# Fitting an antibody Fv to a RelE/ParE family toxin from Algoriphagus

This site asks a binder to handle greasy and charged chemistry side by side. Two helices, a connecting loop and a stretch of strand present leucines and a tryptophan among acidic, basic and small polar residues. Covering the nonpolar surface can favor binding, but any charge buried along the way needs a partner to make up for the water it loses.

The target is a type II toxin-antitoxin system RelE/ParE family toxin from Algoriphagus, possibly a single domain of it: MARKQIVWSNLASTELASILDFYTVRNNSSRYSLKLLDEIEKVVSALIDNEHLGRLATNKFTRILPFKYYLIFYEVNQHQIEIISIWDNRQNPERKKVH

The starting Fv is: VH: EVQLQQSGAELVKPGASVKLSCTASGFSILNNDIHWVKQRPEQGLEWIGRIDPEKDQIKYDPKFQGKATITADTSSNTAYLQLSSLTSEDTAVYYCARIPIRGYWGQGTTLTVSS VL: DIVLTQSQKFMSTSVGDRVSVTCKASQNVRNRLAWYQQKPGQSPKALIYSAFLRYSGVPDRFTGSGSGTDFTLTISNVQSEDLAEYFCQQDDSDPLTFGGGTKLEIK

Backbone model:
Amino acid sequence: MARKQIVWSNLASTELASILDFYTVRNNSSRYSLKLLDEIEKVVSALIDNEHLGRLATNKFTRILPFKYYLIFYEVNQHQIEIISIWDNRQNPERKKVH
Amino acid sequence: EVQLQQSGAELVKPGASVKLSCTASGFSILNNDIHWVKQRPEQGLEWIGRIDPEKDQIKYDPKFQGKATITADTSSNTAYLQLSSLTSEDTAVYYCARIPIRGYWGQGTTLTVSS
Amino acid sequence: DIVLTQSQKFMSTSVGDRVSVTCKASQNVRNRLAWYQQKPGQSPKALIYSAFLRYSGVPDRFTGSGSGTDFTLTISNVQSEDLAEYFCQQDDSDPLTFGGGTKLEIK
């Protein structure tokens, strides 16, 4: 079987870029942001070999993978694993749309 | 506002040395890697190296070992590129840059090596 | 050294079109691929980092895609100001390397 590709939705890409920008501005340095990006990329890449690593959400389609302060929401399709959203788990959980 | 302000154009003779400067504003070079890049029309963009002033670590492309010396002065928030034993092959535009996140490139310094 | 190949040196397009600039790495660089825009007489301007992340202030008509060895910069709804040369750059491994560039001409 062909290995699935990791694809980032526009929303997830925007959320990740905002997270990285926030730390870069706050720290006056991109070093933590680069480390975080590397760690997120590694965690997400691990899904290629273990697409069920995240728990199945109540909607039965979305999976949720915790990482540090974040929840990584993803969906597995025939040809790809799509990163749907990255949620900062320190935010108000009542605004989270997927459980 | 983040800026990298580079020193002015240089015209030098073969065999000489030159030291180019890159002064940061809006961020501290202590906490950020500063990269140096050479650009020639026929050769494109070539990475020379980077400096991490916090760890006092410098990395060079092997092609520039012995040609280039990268330093930094955190008190003046300035990175430097020294080029030695200049030849016509060193004629180029040289950029300093912060890469990759919220990256900025300086305006470039034109170096001309001519008899 | 990781070689980045931009197979098309020149591309021609019209305002409103969609164009794709490709970059192929000689080995897996994960997502460590950036895209730059350079106009004549100017320094490079960062567009995309980490294959798909857009720099702040870059119009959303610029999108990056790909991973591993095959990467694409897509410019949708091309504007006249997009006349420039576009470079890919990897930061997965030292030395950092750049693609040879693709010059985009607007009819």

All structures and binding effects here are computed, not measured. Numbering runs sequentially along each chain rather than following an antibody scheme. Binder residues carry a VH or VL label, and the others belong to the target.

At the start, VH D33, D52 and E54 surround target R31, while VL R30 and R32 pair with target D38. Between these charged groups, CDR-H3, CDR-L2 and framework residue VL Y49 lie against the helices.

## VL F52->M + VL L53->G

VL F52->M + VL L53->G is expected to lower affinity sharply, so the starting Fv stays the best design so far. Both positions are in CDR-L2. Methionine keeps the phenylalanine's contacts with target W8 and S13. The leucine, however, rests against target S13, L16 and A17, and glycine only grazes S13 and A17. Lost nonpolar coverage is the likely cost, although the two changes are not separated.

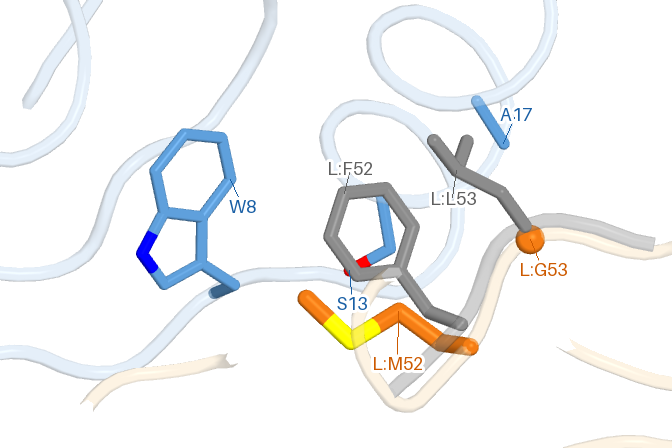
VL F52->M + VL L53->G near target W8, S13 and A17, with the old binder laid onto the new pose; in the close-ups, old side chains are gray, new ones orange and target residues blue. These views use one predicted model apiece and draw its polar contacts as dashes; the discussion ignores those that don't recur across predictions.

## VH E54->D

VH E54->D seems to leave predicted affinity intact, and is not carried forward. This CDR-H2 residue forms a salt bridge with target R31 as either acid. A long, flexible arginine can presumably accommodate a partner that is one methylene shorter.

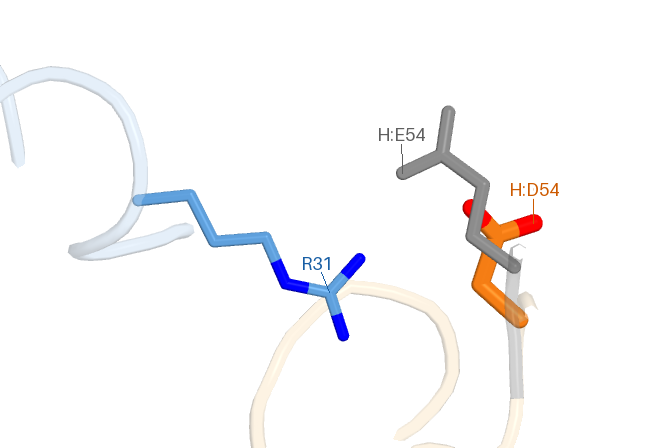
VH E54->D with target R31.

## VH S28->F + VH N31->I

With VH S28->F + VH N31->I, the binder is predicted to underperform the best design so far. In CDR-H1, VH 28 only brushes target N28 before and after. Isoleucine at VH 31 keeps the backbone hydrogen bonds to target S29 and R31 and adds side-chain contact with S29. The contacts don't explain the decline, though two greasy groups may be poorly suited to this polar loop.

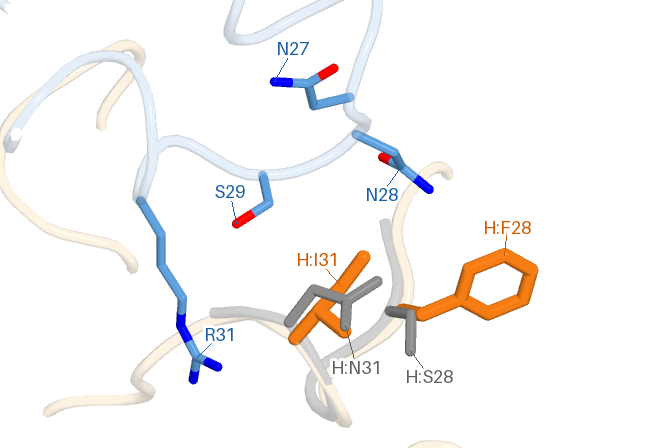
VH S28->F + VH N31->I beside target N27, N28, S29 and R31.

## VL R30->K + VL Y49->R

What VL R30->K + VL Y49->R does to predicted binding is reduce it greatly. Lysine in CDR-L1 fails to hold the arginine's salt bridge with target D38. At VL 49, the tyrosine's contact with target L20 gives way to a salt bridge with D21, while VH R102 loses its close fit against target D21 and V25. The new ion pair apparently cannot repay these losses, and either change could be responsible.

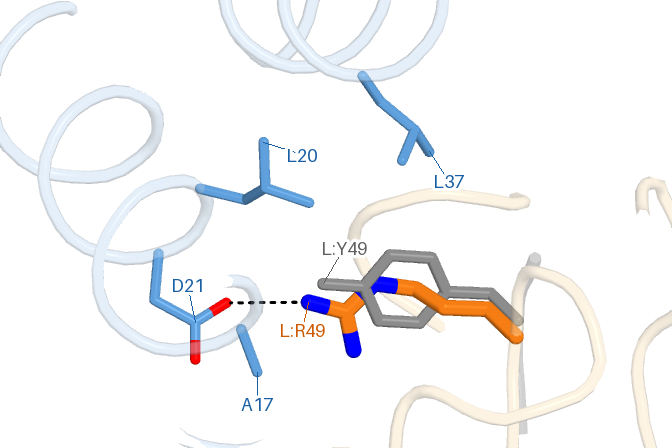
VL Y49->R among target A17, L20, D21 and L37.

## VL F52->H

Owing to VL F52->H, the modelled complex strengthens, and this becomes the best design so far. Histidine keeps a flat ring against target W8 and S13 and adds a hydrogen bond to S13. That probably suits a spot where an aromatic residue sits beside a hydroxyl, since phenylalanine can cover both but has no polar atom to offer the serine.

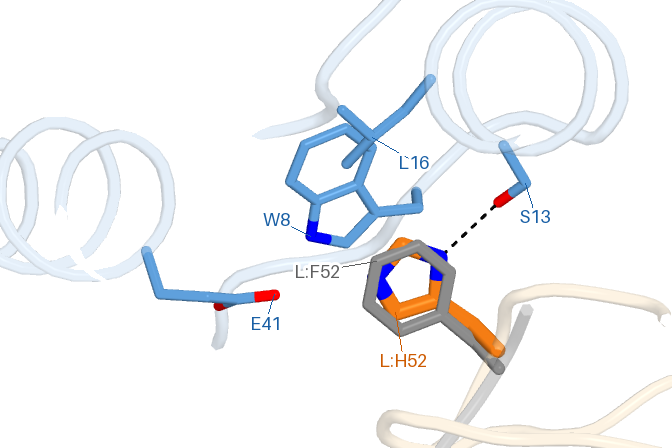
VL F52->H with target W8, S13, L16 and E41.

## VH S28->T + VH N31->K

VH S28->T + VH N31->K is expected to raise affinity, and both changes are carried forward. Threonine, like serine, makes only glancing contact with target N28. In the best design so far, the backbone of VH N31 bonds only to target S29; with lysine it bonds to R31 as well, and the side chain lies along S29.

The isoleucine variant has these same contacts, so they cannot be the whole explanation. Keeping this edge polar may matter, but neither change gets individual credit.

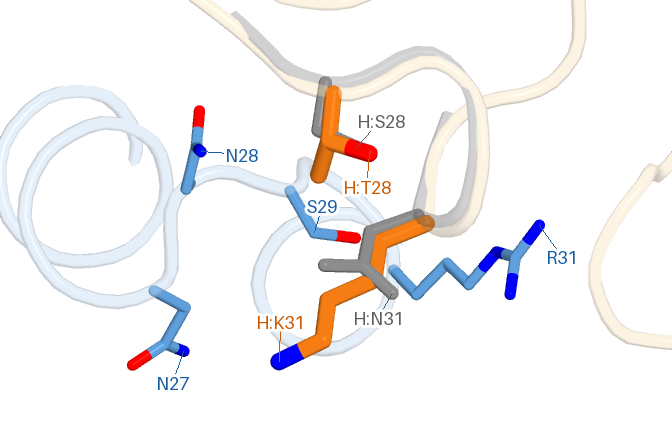
VH S28->T + VH N31->K beside target N27, N28, S29 and R31.

## VL N31->R + VL Y55->Q

VL N31->R + VL Y55->Q seems to enhance predicted affinity, making this the best design so far. The CDR-L1 asparagine hardly reaches target E41. Arginine forms a salt bridge with it, lies against target I6 and hydrogen-bonds to the I6 backbone, engaging helix and strand together. VL 55 has no steady target contact as either residue.

Elsewhere, VH I101 picks up target T24 and VL L53 picks up A17, while VL R54 loses a hydrogen bond to target N10. The arginine is the more plausible source of the gain, though it is not tested alone.

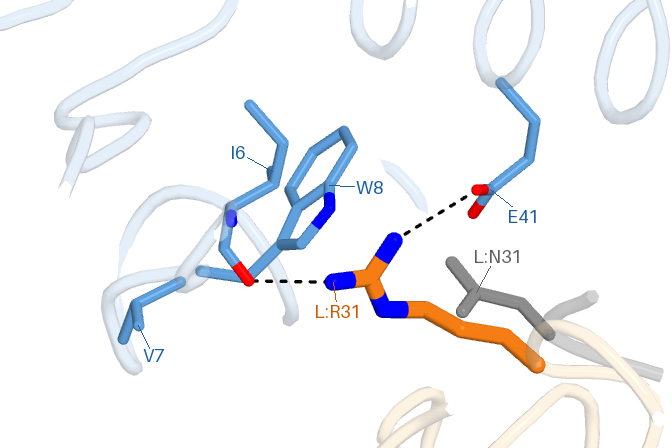
VL N31->R with target I6, V7, W8 and E41.

## VH D33->P

The VH D33->P binder is predicted to perform like the best design so far, and is not kept. Proline gives up the salt bridge to target R31, the backbone bond from VH K31 to that arginine goes too, and VH K55 brings a like charge up against it. The contacts alone would suggest a penalty. Perhaps VH D52 and E54 provide enough countercharge without a third acid.

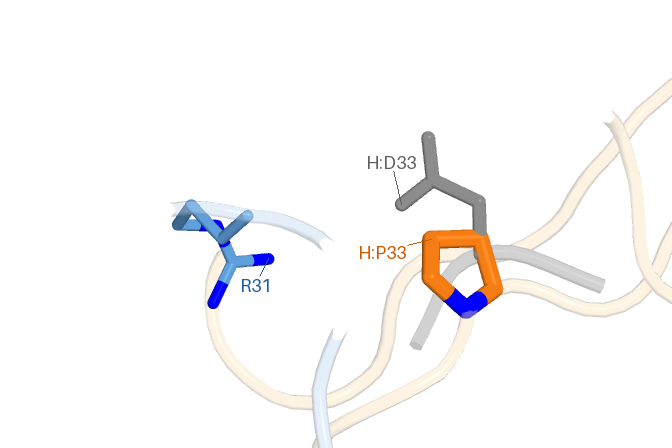
VH D33->P with target R31.

## VH I101->L + VL Y49->N

The predicted effect of VH I101->L + VL Y49->N is a large reduction in binding. Isoleucine in CDR-H3 touches target L20, T24, S30, S33 and L34, and leucine keeps all but T24. Asparagine at VL 49 loses the ring's contact with target L20 and finds no steady replacement, and VL L53 slips off target A17. Both changes thin the nonpolar center, so the blame could be shared.

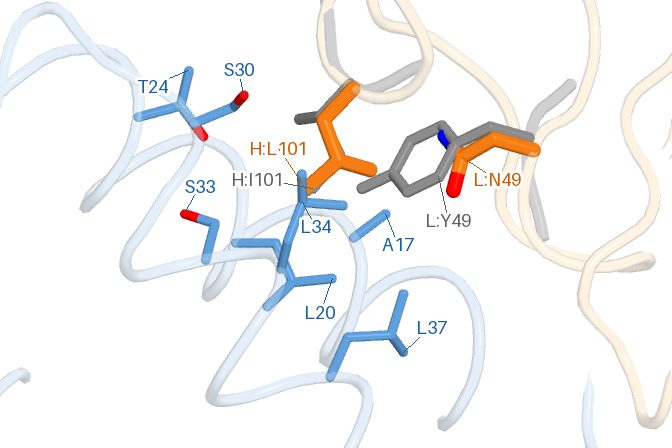
VH I101->L + VL Y49->N among target A17, L20, T24, S30, S33, L34 and L37.

## VH F27->V

With VH F27->V, the modelled complex holds about as before, and the change is not adopted. Valine in CDR-H1 settles against target N28, which phenylalanine only skims. VH L30 gains a backbone hydrogen bond to target R31, and VL Y49 reaches target L37. These extra contacts bring no clear benefit.

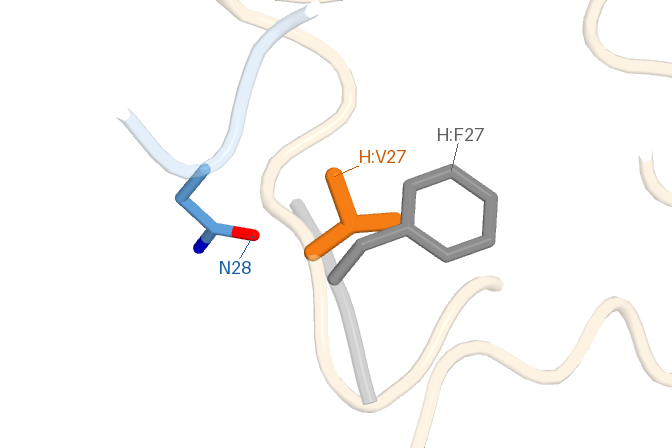
VH F27->V with target N28.

## VH N32->D + VL Y49->F

VH N32->D + VL Y49->F is expected to leave affinity intact, so the best design so far stands. The CDR-H1 asparagine hydrogen-bonds to the backbone of target N28. Aspartate instead sits against target S29 and S30, bonding to both the backbone and side chain of S30. Phenylalanine at VL 49 keeps target L20 and adds L37. Unless the two changes offset each other, the tyrosine's hydroxyl looks dispensable.

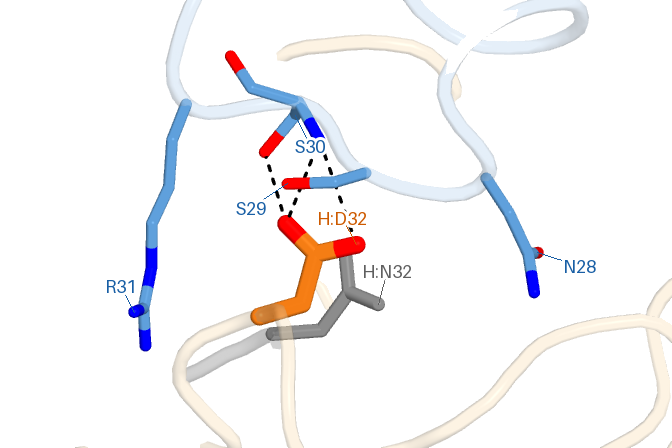
VH N32->D with target N28, S29, S30 and R31.

## VH T28->I + VL S56->R

VH T28->I + VL S56->R seems to leave predicted affinity unchanged, and is not retained. VH 28 remains at the fringe of target N28. In CDR-L2, arginine turns the serine's faint contact with target D21 into a close one with a salt bridge, but VL R32 loses its bridge to target D38. One ion pair may simply be traded for another.

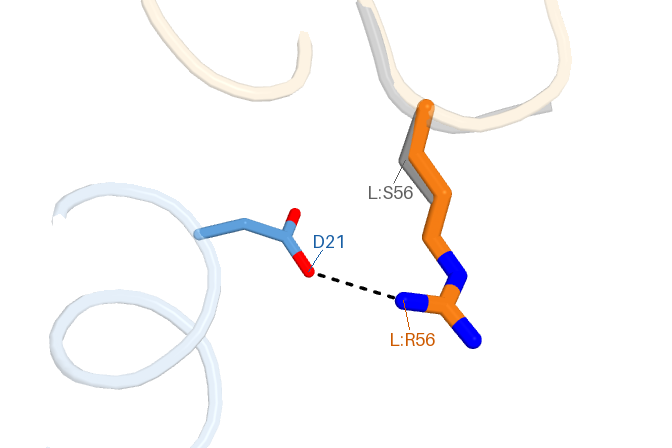
VL S56->R with target D21.

## VL R31->Q + VL H52->N

With VL R31->Q + VL H52->N, the binder is predicted to fall behind the best design so far. Glutamine hydrogen-bonds to target W8 and, through its backbone, to E41, but gives up the I6 contacts and the salt bridge. Asparagine keeps the W8 contact and the hydrogen bond to target S13, yet no longer fits snugly against that serine.

VL R30 and R32 both pair with target E41 instead, without rescuing the variant. The arginine's reach and the histidine's ring may therefore offer something that hydrogen bonds alone do not.

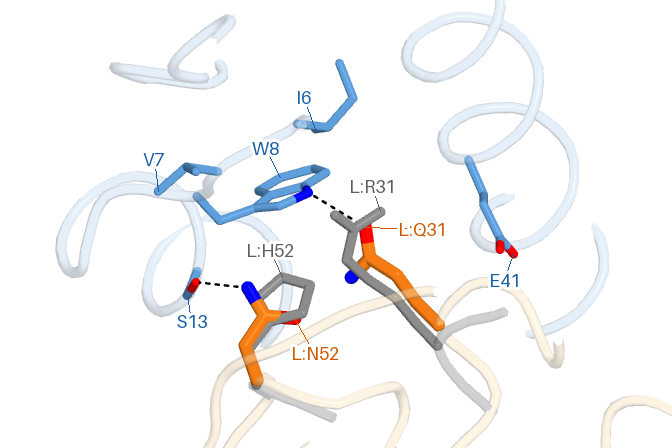
VL R31->Q + VL H52->N with target I6, V7, W8, S13 and E41.

## VH F27->V + VL Y49->R

What VH F27->V + VL Y49->R does to computed binding is weaken it severely. Valine again meets target N28, and because that change is neutral alone, suspicion falls on the arginine. It bridges to target D21 and bonds to the A17 backbone, but abandons L20. VH I101 also loses target L20, and VL L53 loses A17. Polar bonds appear to be a poor substitute for a ring over this hydrophobic patch.

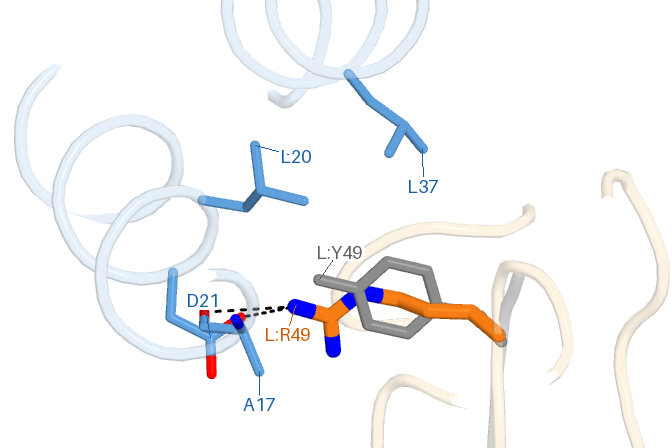
VL Y49->R among target A17, L20, D21 and L37.

## VL L53->Y

Owing to VL L53->Y, the modelled complex weakens markedly. Leucine fits against target S13, L16, A17 and L37, whereas tyrosine keeps only L16 and L37. Its neighbors suffer too: VL H52 loses its close fit with target S13, and VL R31 its bond to the target I6 backbone. The ring is probably too bulky here. Taken with the glycine variant, this suggests a space sized for a medium aliphatic side chain.

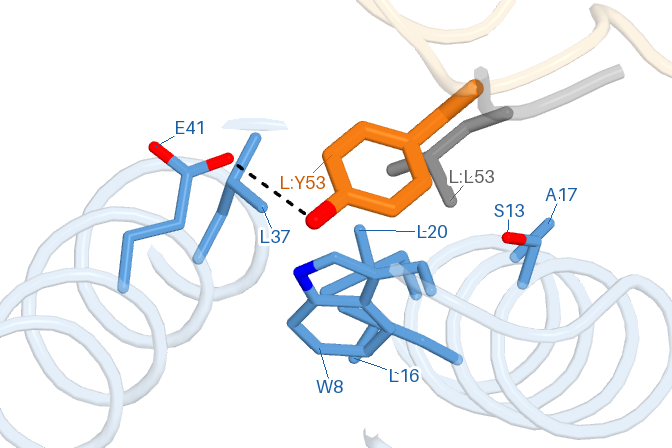
VL L53->Y among target W8, S13, L16, A17, L20, L37 and E41.

## VL S56->K

VL S56->K is expected to leave affinity about where it is, and is not carried forward. Lysine lies against target D21 more fully than serine does, but forms no salt bridge. As with the arginine variant, a positive charge here shows no net gain, perhaps because VH R102 already pairs with that acid.

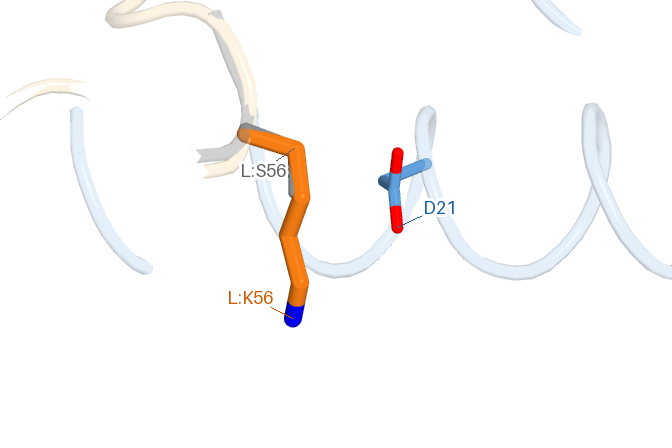
VL S56->K with target D21.

## VH D33->N + VL R31->D

VH D33->N + VL R31->D seems to diminish predicted affinity drastically. The complex cannot be modelled with confidence, so the new contacts are unknown. The changes remove an acid that pairs with target R31 and put a negative charge where the binder's arginine meets target I6 and E41. Since proline is tolerated at VH 33, repulsion from E41 is the likelier cause, though that remains an inference.

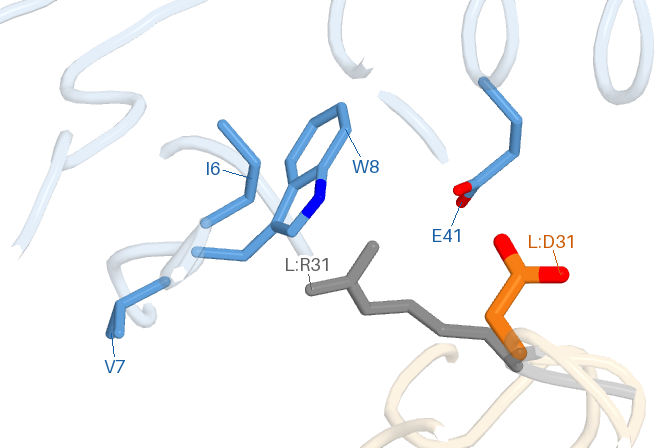
VL R31->D with target I6, V7, W8 and E41, the variant laid onto the earlier design's pose.

## VH K31->P

The VH K31->P binder is predicted to match the best design so far, which stays in place. Proline keeps the contact with target S29 and the backbone hydrogen bond to target R31, but loses the bond to S29. VH T28 gains a hydrogen bond to target N28, while VH D33 loses its salt bridge. The lysine's charge does not appear essential.

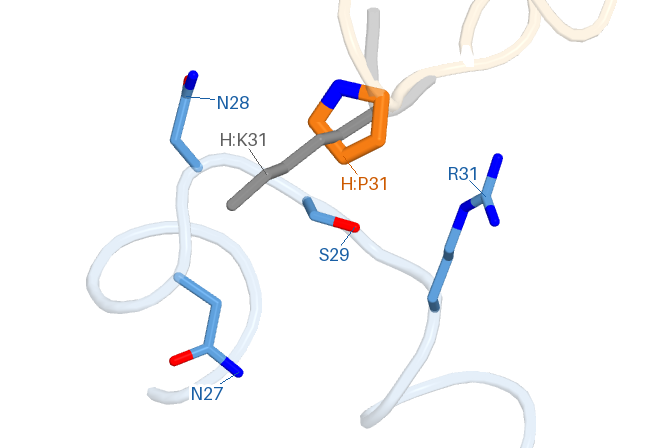
VH K31->P beside target N27, N28, S29 and R31.

## The overall best design

The best design carries VH S28->T + VH N31->K + VL N31->R + VL F52->H + VL Y55->Q. It is predicted to bind far better than the starting Fv, and its interface is modelled with confidence.

Its sequence is: VH: EVQLQQSGAELVKPGASVKLSCTASGFTILKNDIHWVKQRPEQGLEWIGRIDPEKDQIKYDPKFQGKATITADTSSNTAYLQLSSLTSEDTAVYYCARIPIRGYWGQGTTLTVSS VL: DIVLTQSQKFMSTSVGDRVSVTCKASQNVRRRLAWYQQKPGQSPKALIYSAHLRQSGVPDRFTGSGSGTDFTLTISNVQSEDLAEYFCQQDDSDPLTFGGGTKLEIK

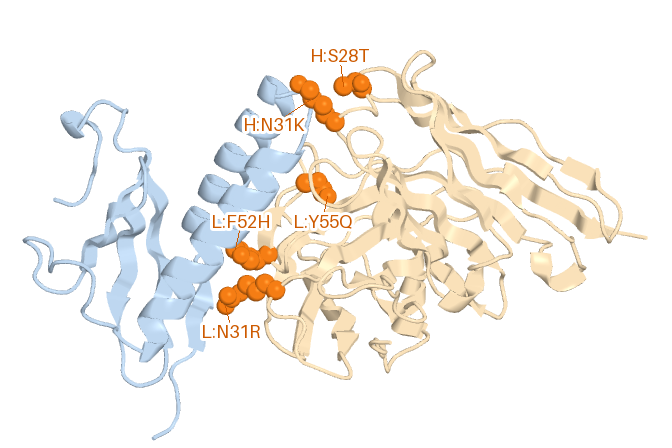
The whole final complex, with the target pale blue, the binder pale orange and side chains that differ from the start as orange spheres.

## What this target wants from a binder

The predictions favor a well-fitted nonpolar center. That means an aromatic ring at VL 49 over target L20, and leucine at VL 53 against target S13, L16, A17 and L37. VH P100 and I101 cover target L34 and its surroundings, although neither is tested alone.

Around that center, they favor side chains that combine surface contact with a polar bond: histidine at VL 52 for target W8 and S13, and arginine at VL 31 for target I6 and E41. The best design also pairs VH R102 with target D21, VL R32 with D38, and a cluster of VH acids with R31. That cluster tolerates a shorter acid at VH 54 or proline at VH 33, and CDR-H1 is fairly permissive overall.

The predictions argue against arginine or asparagine at VL 49, glycine or tyrosine at VL 53, an acid at VL 31 and the pairing of phenylalanine at VH 28 with isoleucine at VH 31. Of these, only the tyrosine is tested alone. Extra positive charge near target D21 brings no predicted benefit, and the variants that gain it by uncovering L20 fare much worse.